# Editing a nanobody against a PhnA family protein

How does a binder grip a surface where flexible, charged side chains lie among hydrophobic ones and exposed backbone? Any polar group it buries gives up water and needs a new partner. This problem faces a nanobody modelled against a PhnA family protein from the Terrabacteria group.

Target: MDVRDANGNPLTDGDSVTVIKDLKVKGASGAIKQGTKVKNIRLVEGDHNIDCKVDGFGPMKLKSEFVKKL

Starting nanobody: QVQLQESGGGLVQAGGSLRLSCTTSGLTPRTTSLSWFRQAPGEEREFVGAISLSTGSTDYADSVKGRFTISRDNAKNTFYLQMNSLKTEDTAVYYCAALEWDPSDDATLEFYWGQGTQVTVSS

All structures here, and all effects judged at their interfaces, are computed rather than measured. Numbering is sequential along each chain, not by antibody convention. Each mutant is compared with the working design, the best so far, and edited residues always belong to the binder.

## Aspartate in place of Pro29

Q: Pro29 in CDR1 only grazes target Lys61. What does a negative charge do here?

A: Predicted affinity is essentially unchanged. Asp29 finds no lasting partner, and the edit is dropped.

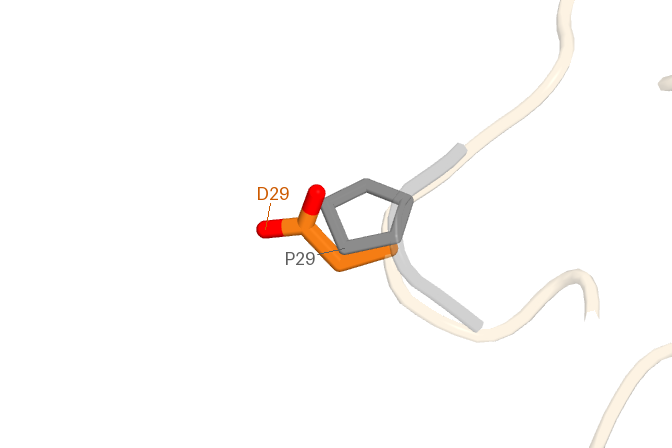
Aspartate in place of Pro29, with the old side chain gray and the new orange; target residues, blue in close-ups, are too distant to appear. These views use one predicted model apiece and draw its polar contacts as dashes; the discussion ignores those that don't recur across predictions.

## Tyrosine in place of Ala50

Q: Ala50 in CDR2 rests against target Pro59. How does an aromatic ring fare?

A: It is predicted to impair binding severely. The complex cannot be modelled reliably, perhaps because the ring lacks room. Alanine stays.

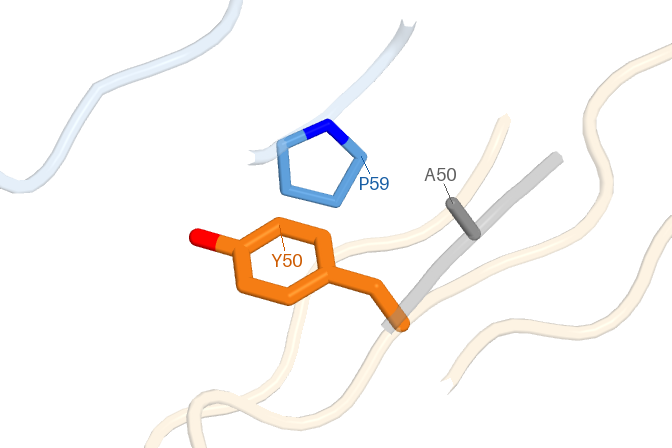
Tyrosine in place of Ala50, with target Pro59.

## Lysine in place of Asp102, tryptophan in place of Thr108

Q: In CDR3, Asp102 forms a salt bridge with target Lys26, and Thr108 touches target Lys24 and Lys26. What follows from changing both?

A: Predicted affinity decreases, and both edits are dropped. Lys102 has no stable partner, Trp108 meets target Leu23, Lys24 and Phe66, and binder Asp106 loses its salt bridge to target Lys63. Lost charge pairing may contribute, but neither edit is isolated here.

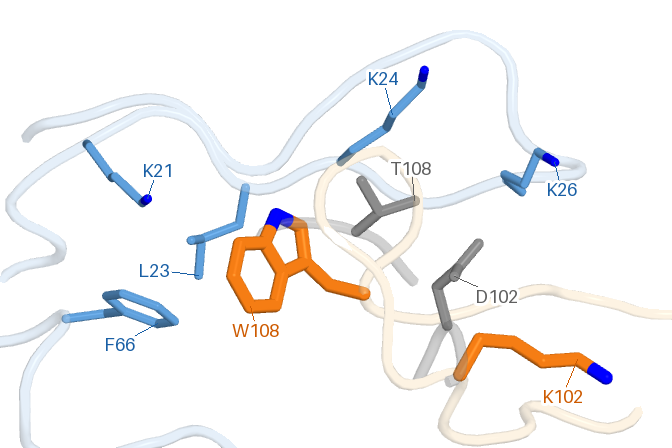
Lysine in place of Asp102 and tryptophan in place of Thr108, with target Leu23, Lys24, Lys26 and Phe66.

## Isoleucine in place of Leu109

Q: Leu109 in CDR3 makes backbone hydrogen bonds with target Lys24 and Lys26. Does its isomer behave differently?

A: The edit is expected to reduce affinity and is discarded. Ile109 keeps those bonds and reaches target Met60, while binder Thr55 leaves target Asp51. The contacts offer no clear explanation.

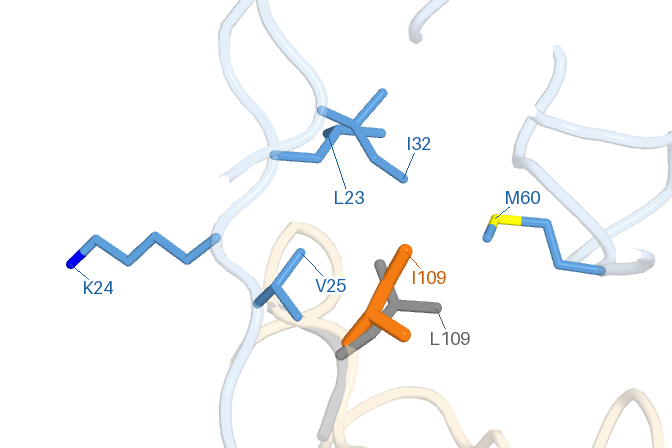
Isoleucine in place of Leu109, with target Lys24, Val25 and Met60.

## Asparagine in place of Pro29

Q: What happens when a neutral amide replaces the proline that skims target Lys61?

A: Predicted binding holds about level, so proline stays. Asn29 also just brushes Lys61, suggesting that this position is peripheral.

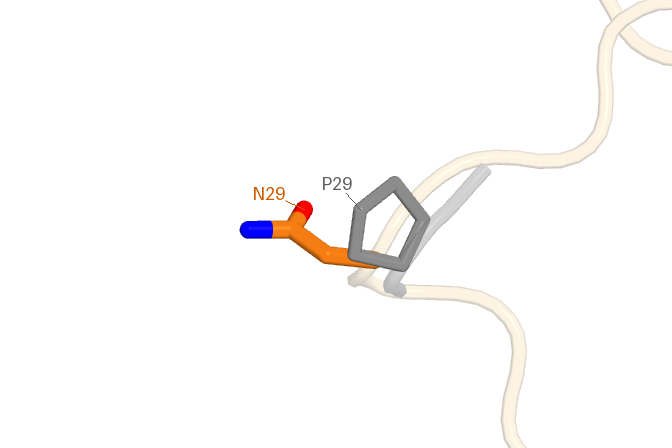
Asparagine in place of Pro29, with no target residue close enough to draw.

## Glutamate in place of Ser57

Q: Binder Ser57 in CDR2 has no consistent target contact. What does a longer, acidic side chain do?

A: Expected affinity hardly moves, and serine stays. Glu57 forms a salt bridge with target Arg42, but the cost of shedding water may cancel the attraction.

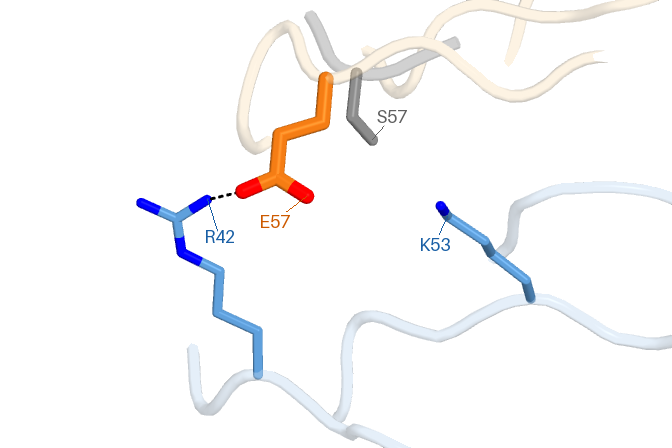
Glutamate in place of Ser57, with target Arg42 and Lys53.

## Tryptophan in place of Thr108

Q: Thr108 lies against target Lys24 and Lys26. How does tryptophan fare on its own?

A: Predicted affinity decreases sharply, and the edit is rejected. No dependable binding arrangement emerges. Bulk may disturb the neighbouring backbone pairing, though why the mutant that also carries Lys102 suffers less is unclear.

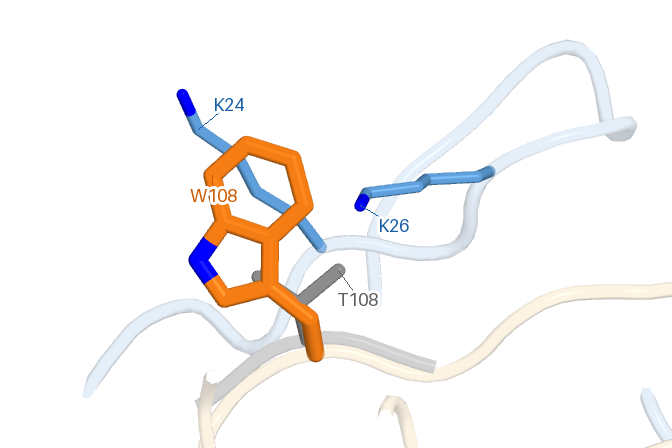
Tryptophan in place of Thr108, with target Lys24 and Lys26.

## Proline in place of Phe111

Q: Phe111 in CDR3 contacts target Val25, Ala28 and Phe57, and pairs its backbone with target Lys26. What does proline change?

A: It is predicted to impair binding, so phenylalanine stays. Pro111 touches only Val25 and Lys26, and the backbone bond disappears. Proline's missing amide hydrogen and shorter reach probably both matter.

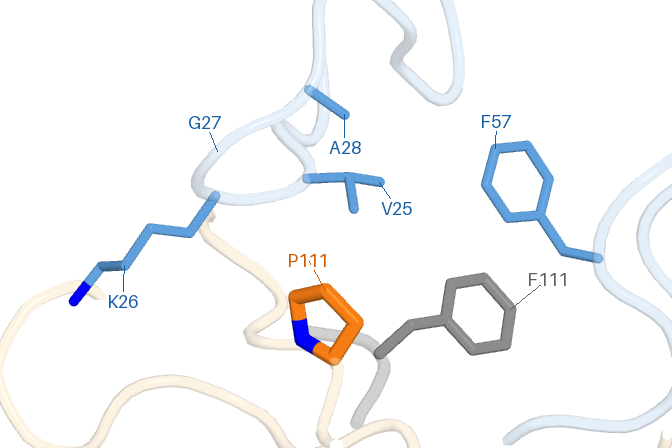
Proline in place of Phe111, with target Val25, Lys26, Ala28 and Phe57.

## Isoleucine in place of both Thr108 and Phe111

Q: Thr108 touches target Lys24 and Lys26, while Phe111 covers target Val25, Ala28 and Phe57. How do branched hydrocarbons compare?

A: The pair is expected to reduce affinity and is dropped. Ile108 loses Lys24, and Ile111 keeps its backbone bond but loses Ala28 and Phe57. As with proline, the missing ring may matter, though either edit could be responsible.

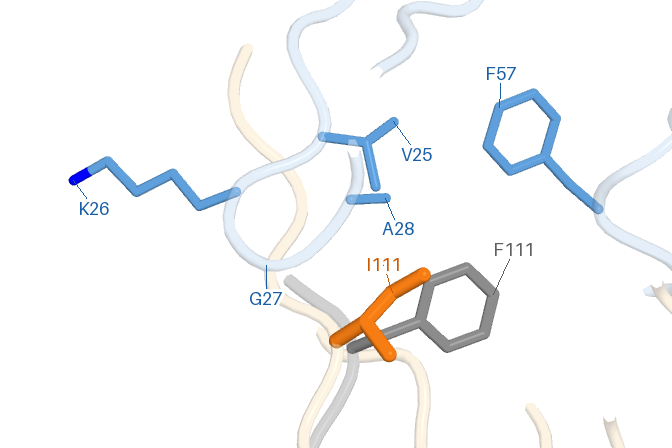
Isoleucine in place of Phe111, with target Val25, Ala28 and Phe57.

## Tyrosine in place of Leu109

Q: Leu109 holds target Lys24 and Lys26 through its backbone. What does a phenol side chain do here?

A: Predicted affinity increases, and this mutant becomes the working design. Tyr109 retains the backbone pairing and nestles against target Leu23, Val25, His48 and Met60. It also hydrogen-bonds to the backbone of target Lys61, which binder Trp101 releases. The ring probably fills hydrophobic space while its hydroxyl finds a polar partner.

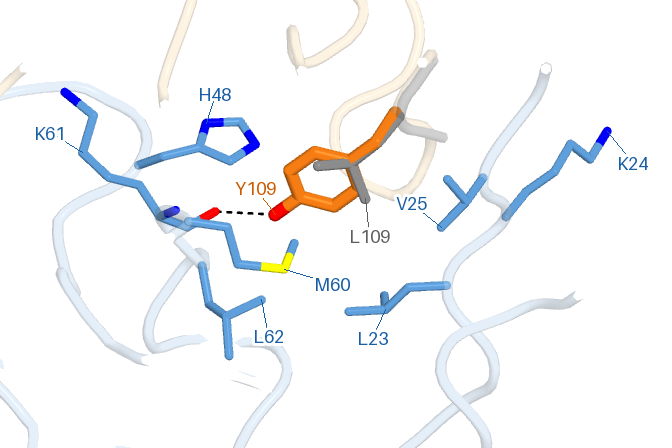
Tyrosine in place of Leu109, with target Leu23, Val25, His48, Met60 and Lys61.

## Serine in place of Ala107

Q: Ala107 in CDR3 pairs its backbone with target Lys24 and touches target Phe66. Does a hydroxyl matter?

A: Little change in affinity is predicted, and alanine stays. Ser107 makes the same contacts, and its hydroxyl apparently adds nothing.

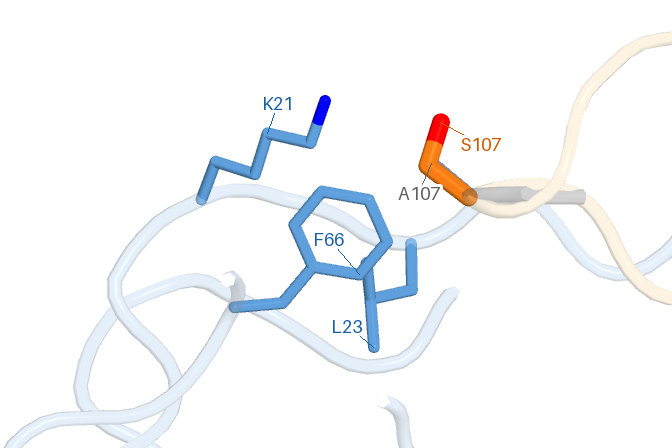
Serine in place of Ala107, with target Leu23 and Phe66.

## Glutamine in place of Ala50, threonine in place of Ala107

Q: Ala50 meets target Pro59, and Ala107 meets target Lys24 and Phe66. What follows from enlarging both?

A: The edits are expected to reduce affinity greatly, and neither is kept. Both positions retain their partners, and Thr107 adds target Leu23, but binder Ser52 loses target Pro59 and binder Thr55 loses target Asp51. Crowding at position 50 would fit the tyrosine result, although threonine may contribute.

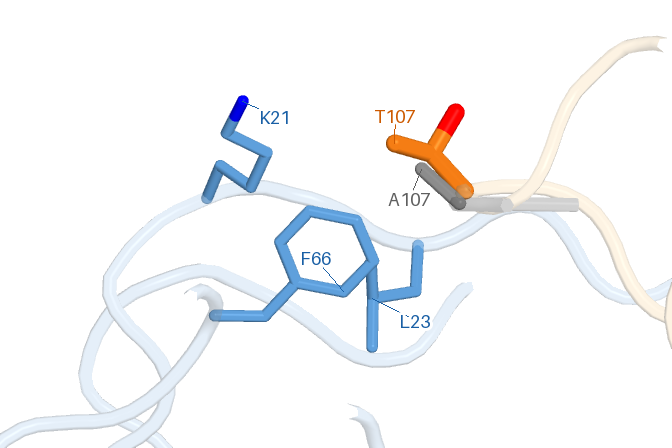
Threonine in place of Ala107, with target Lys21, Leu23 and Phe66.

## Phenylalanine in place of both Leu99 and Trp101

Q: In CDR3, Leu99 touches target Met60, and Trp101 touches target Asp47 and His48. How does this double edit fare?

A: Predicted affinity is about the same, and the working design stands. Phe99 adds target Phe57, while Phe101 keeps only His48 and some CDR1 and CDR2 contacts lapse. Gains and losses may offset each other.

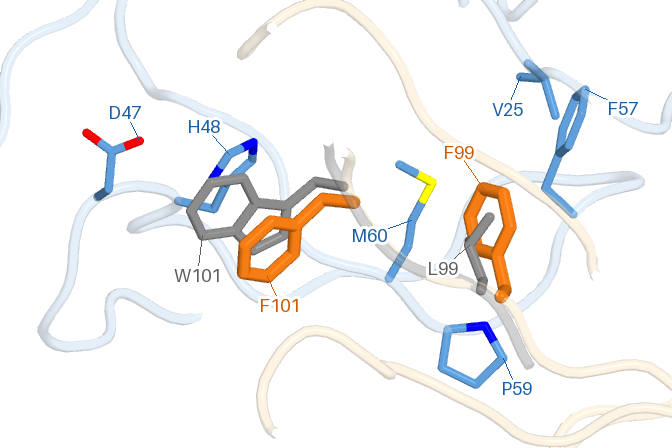
Phenylalanine in place of Leu99 and Trp101, with target Asp47, His48, Phe57 and Met60.

## Serine in place of Thr55, tyrosine in place of Phe111

Q: Thr55 in CDR2 leans on target Asp51, and Phe111 on target Val25, Ala28 and Phe57. What happens when one loses a methyl and the other gains a hydroxyl?

A: Together the edits are predicted to improve binding, and both join the working design. Ser55 only skims target Arg42 and Asp51, Tyr111 preserves the ring contacts and backbone bond, and binder Phe47 gains target Gly56. The contacts do not reveal which edit helps.

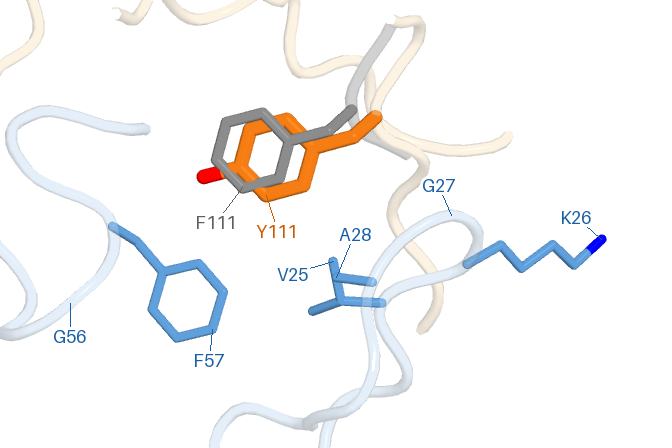
Tyrosine in place of Phe111, with target Val25, Lys26, Ala28 and Phe57.

## Asparagine in place of Ser33

Q: Ser33 in CDR1 hydrogen-bonds to the backbone of target Pro59. How does an amide compare?

A: It is expected to enhance affinity and is carried forward. Asn33 bonds to the backbones of target Phe57 and Pro59, while binder Thr32 gains a bond to the backbone of target Lys61. The amide probably bridges carbonyls that serine cannot span.

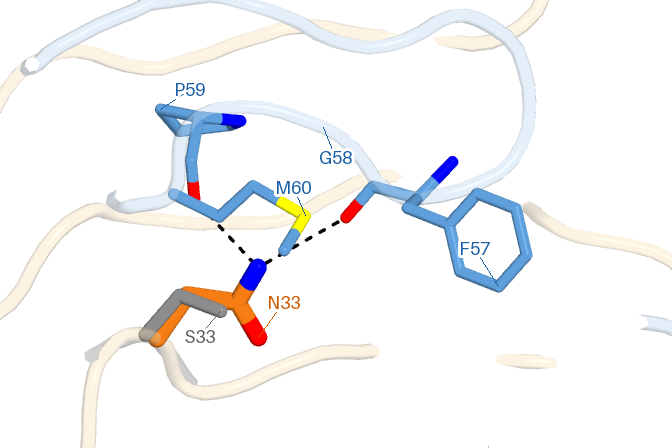
Asparagine in place of Ser33, with target Phe57, Gly58 and Pro59.

## Aspartate in place of Asn33, tyrosine in place of Asp102

Q: Asn33 bonds to the backbones of target Phe57 and Pro59, and Asp102 pairs with target Lys26. What comes of changing both?

A: Predicted affinity decreases steeply, and both edits are discarded. Asp33 merely rests against Pro59, while Tyr102 trades the salt bridge for a hydrogen bond and side-chain contact with Lys26. A carboxylate cannot donate hydrogen bonds to carbonyls, which may explain the loss, but the two effects are not separated.

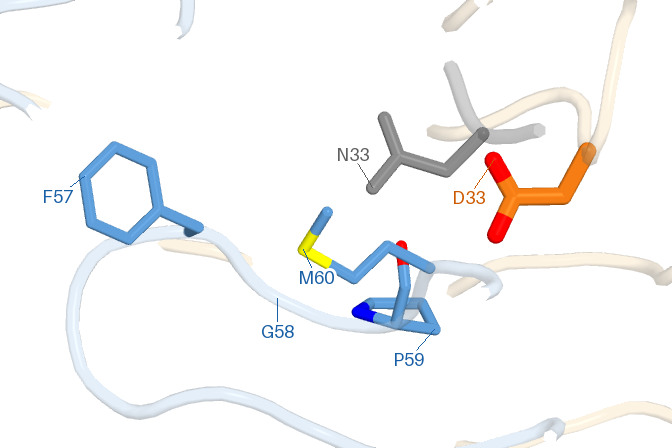
Aspartate in place of Asn33, with target Phe57, Gly58 and Pro59.

## What this target wants from a binder

The best design overall carries Asn33, Ser55, Tyr109 and Tyr111. Its interface is modelled with confidence, and its predicted binding is far stronger than the starting nanobody's.

Final nanobody: QVQLQESGGGLVQAGGSLRLSCTTSGLTPRTTNLSWFRQAPGEEREFVGAISLSSGSTDYADSVKGRFTISRDNAKNTFYLQMNSLKTEDTAVYYCAALEWDPSDDATYEYYWGQGTQVTVSS

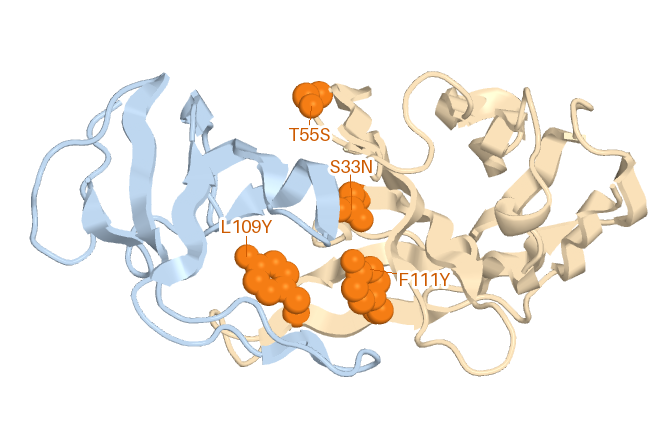
The final complex, with the target pale blue, the binder pale orange and the changed side chains as orange spheres.

The predictions favor a CDR3 that pairs its backbone with target Lys24 and Lys26 through binder positions 107, 109 and 111. Along that stretch, they favor tyrosine at 109, reaching target Met60 and the Lys61 backbone, and an aromatic ring at 111, against target Val25, Ala28 and Phe57. In CDR1, they favor a neutral hydrogen-bond donor at 33, with asparagine ahead of serine.

Small residues appear safest at binder positions 50 and 107, as does threonine at 108. Aspartate at 102, facing target Lys26, seems worth keeping, although it is never changed alone. The predictions argue against bulk at 50, tryptophan at 108, isoleucine at 109, proline at 111 and probably an acid at 33. The edits tried at binder positions 29 and 57 bring no predicted benefit, even when they add a salt bridge.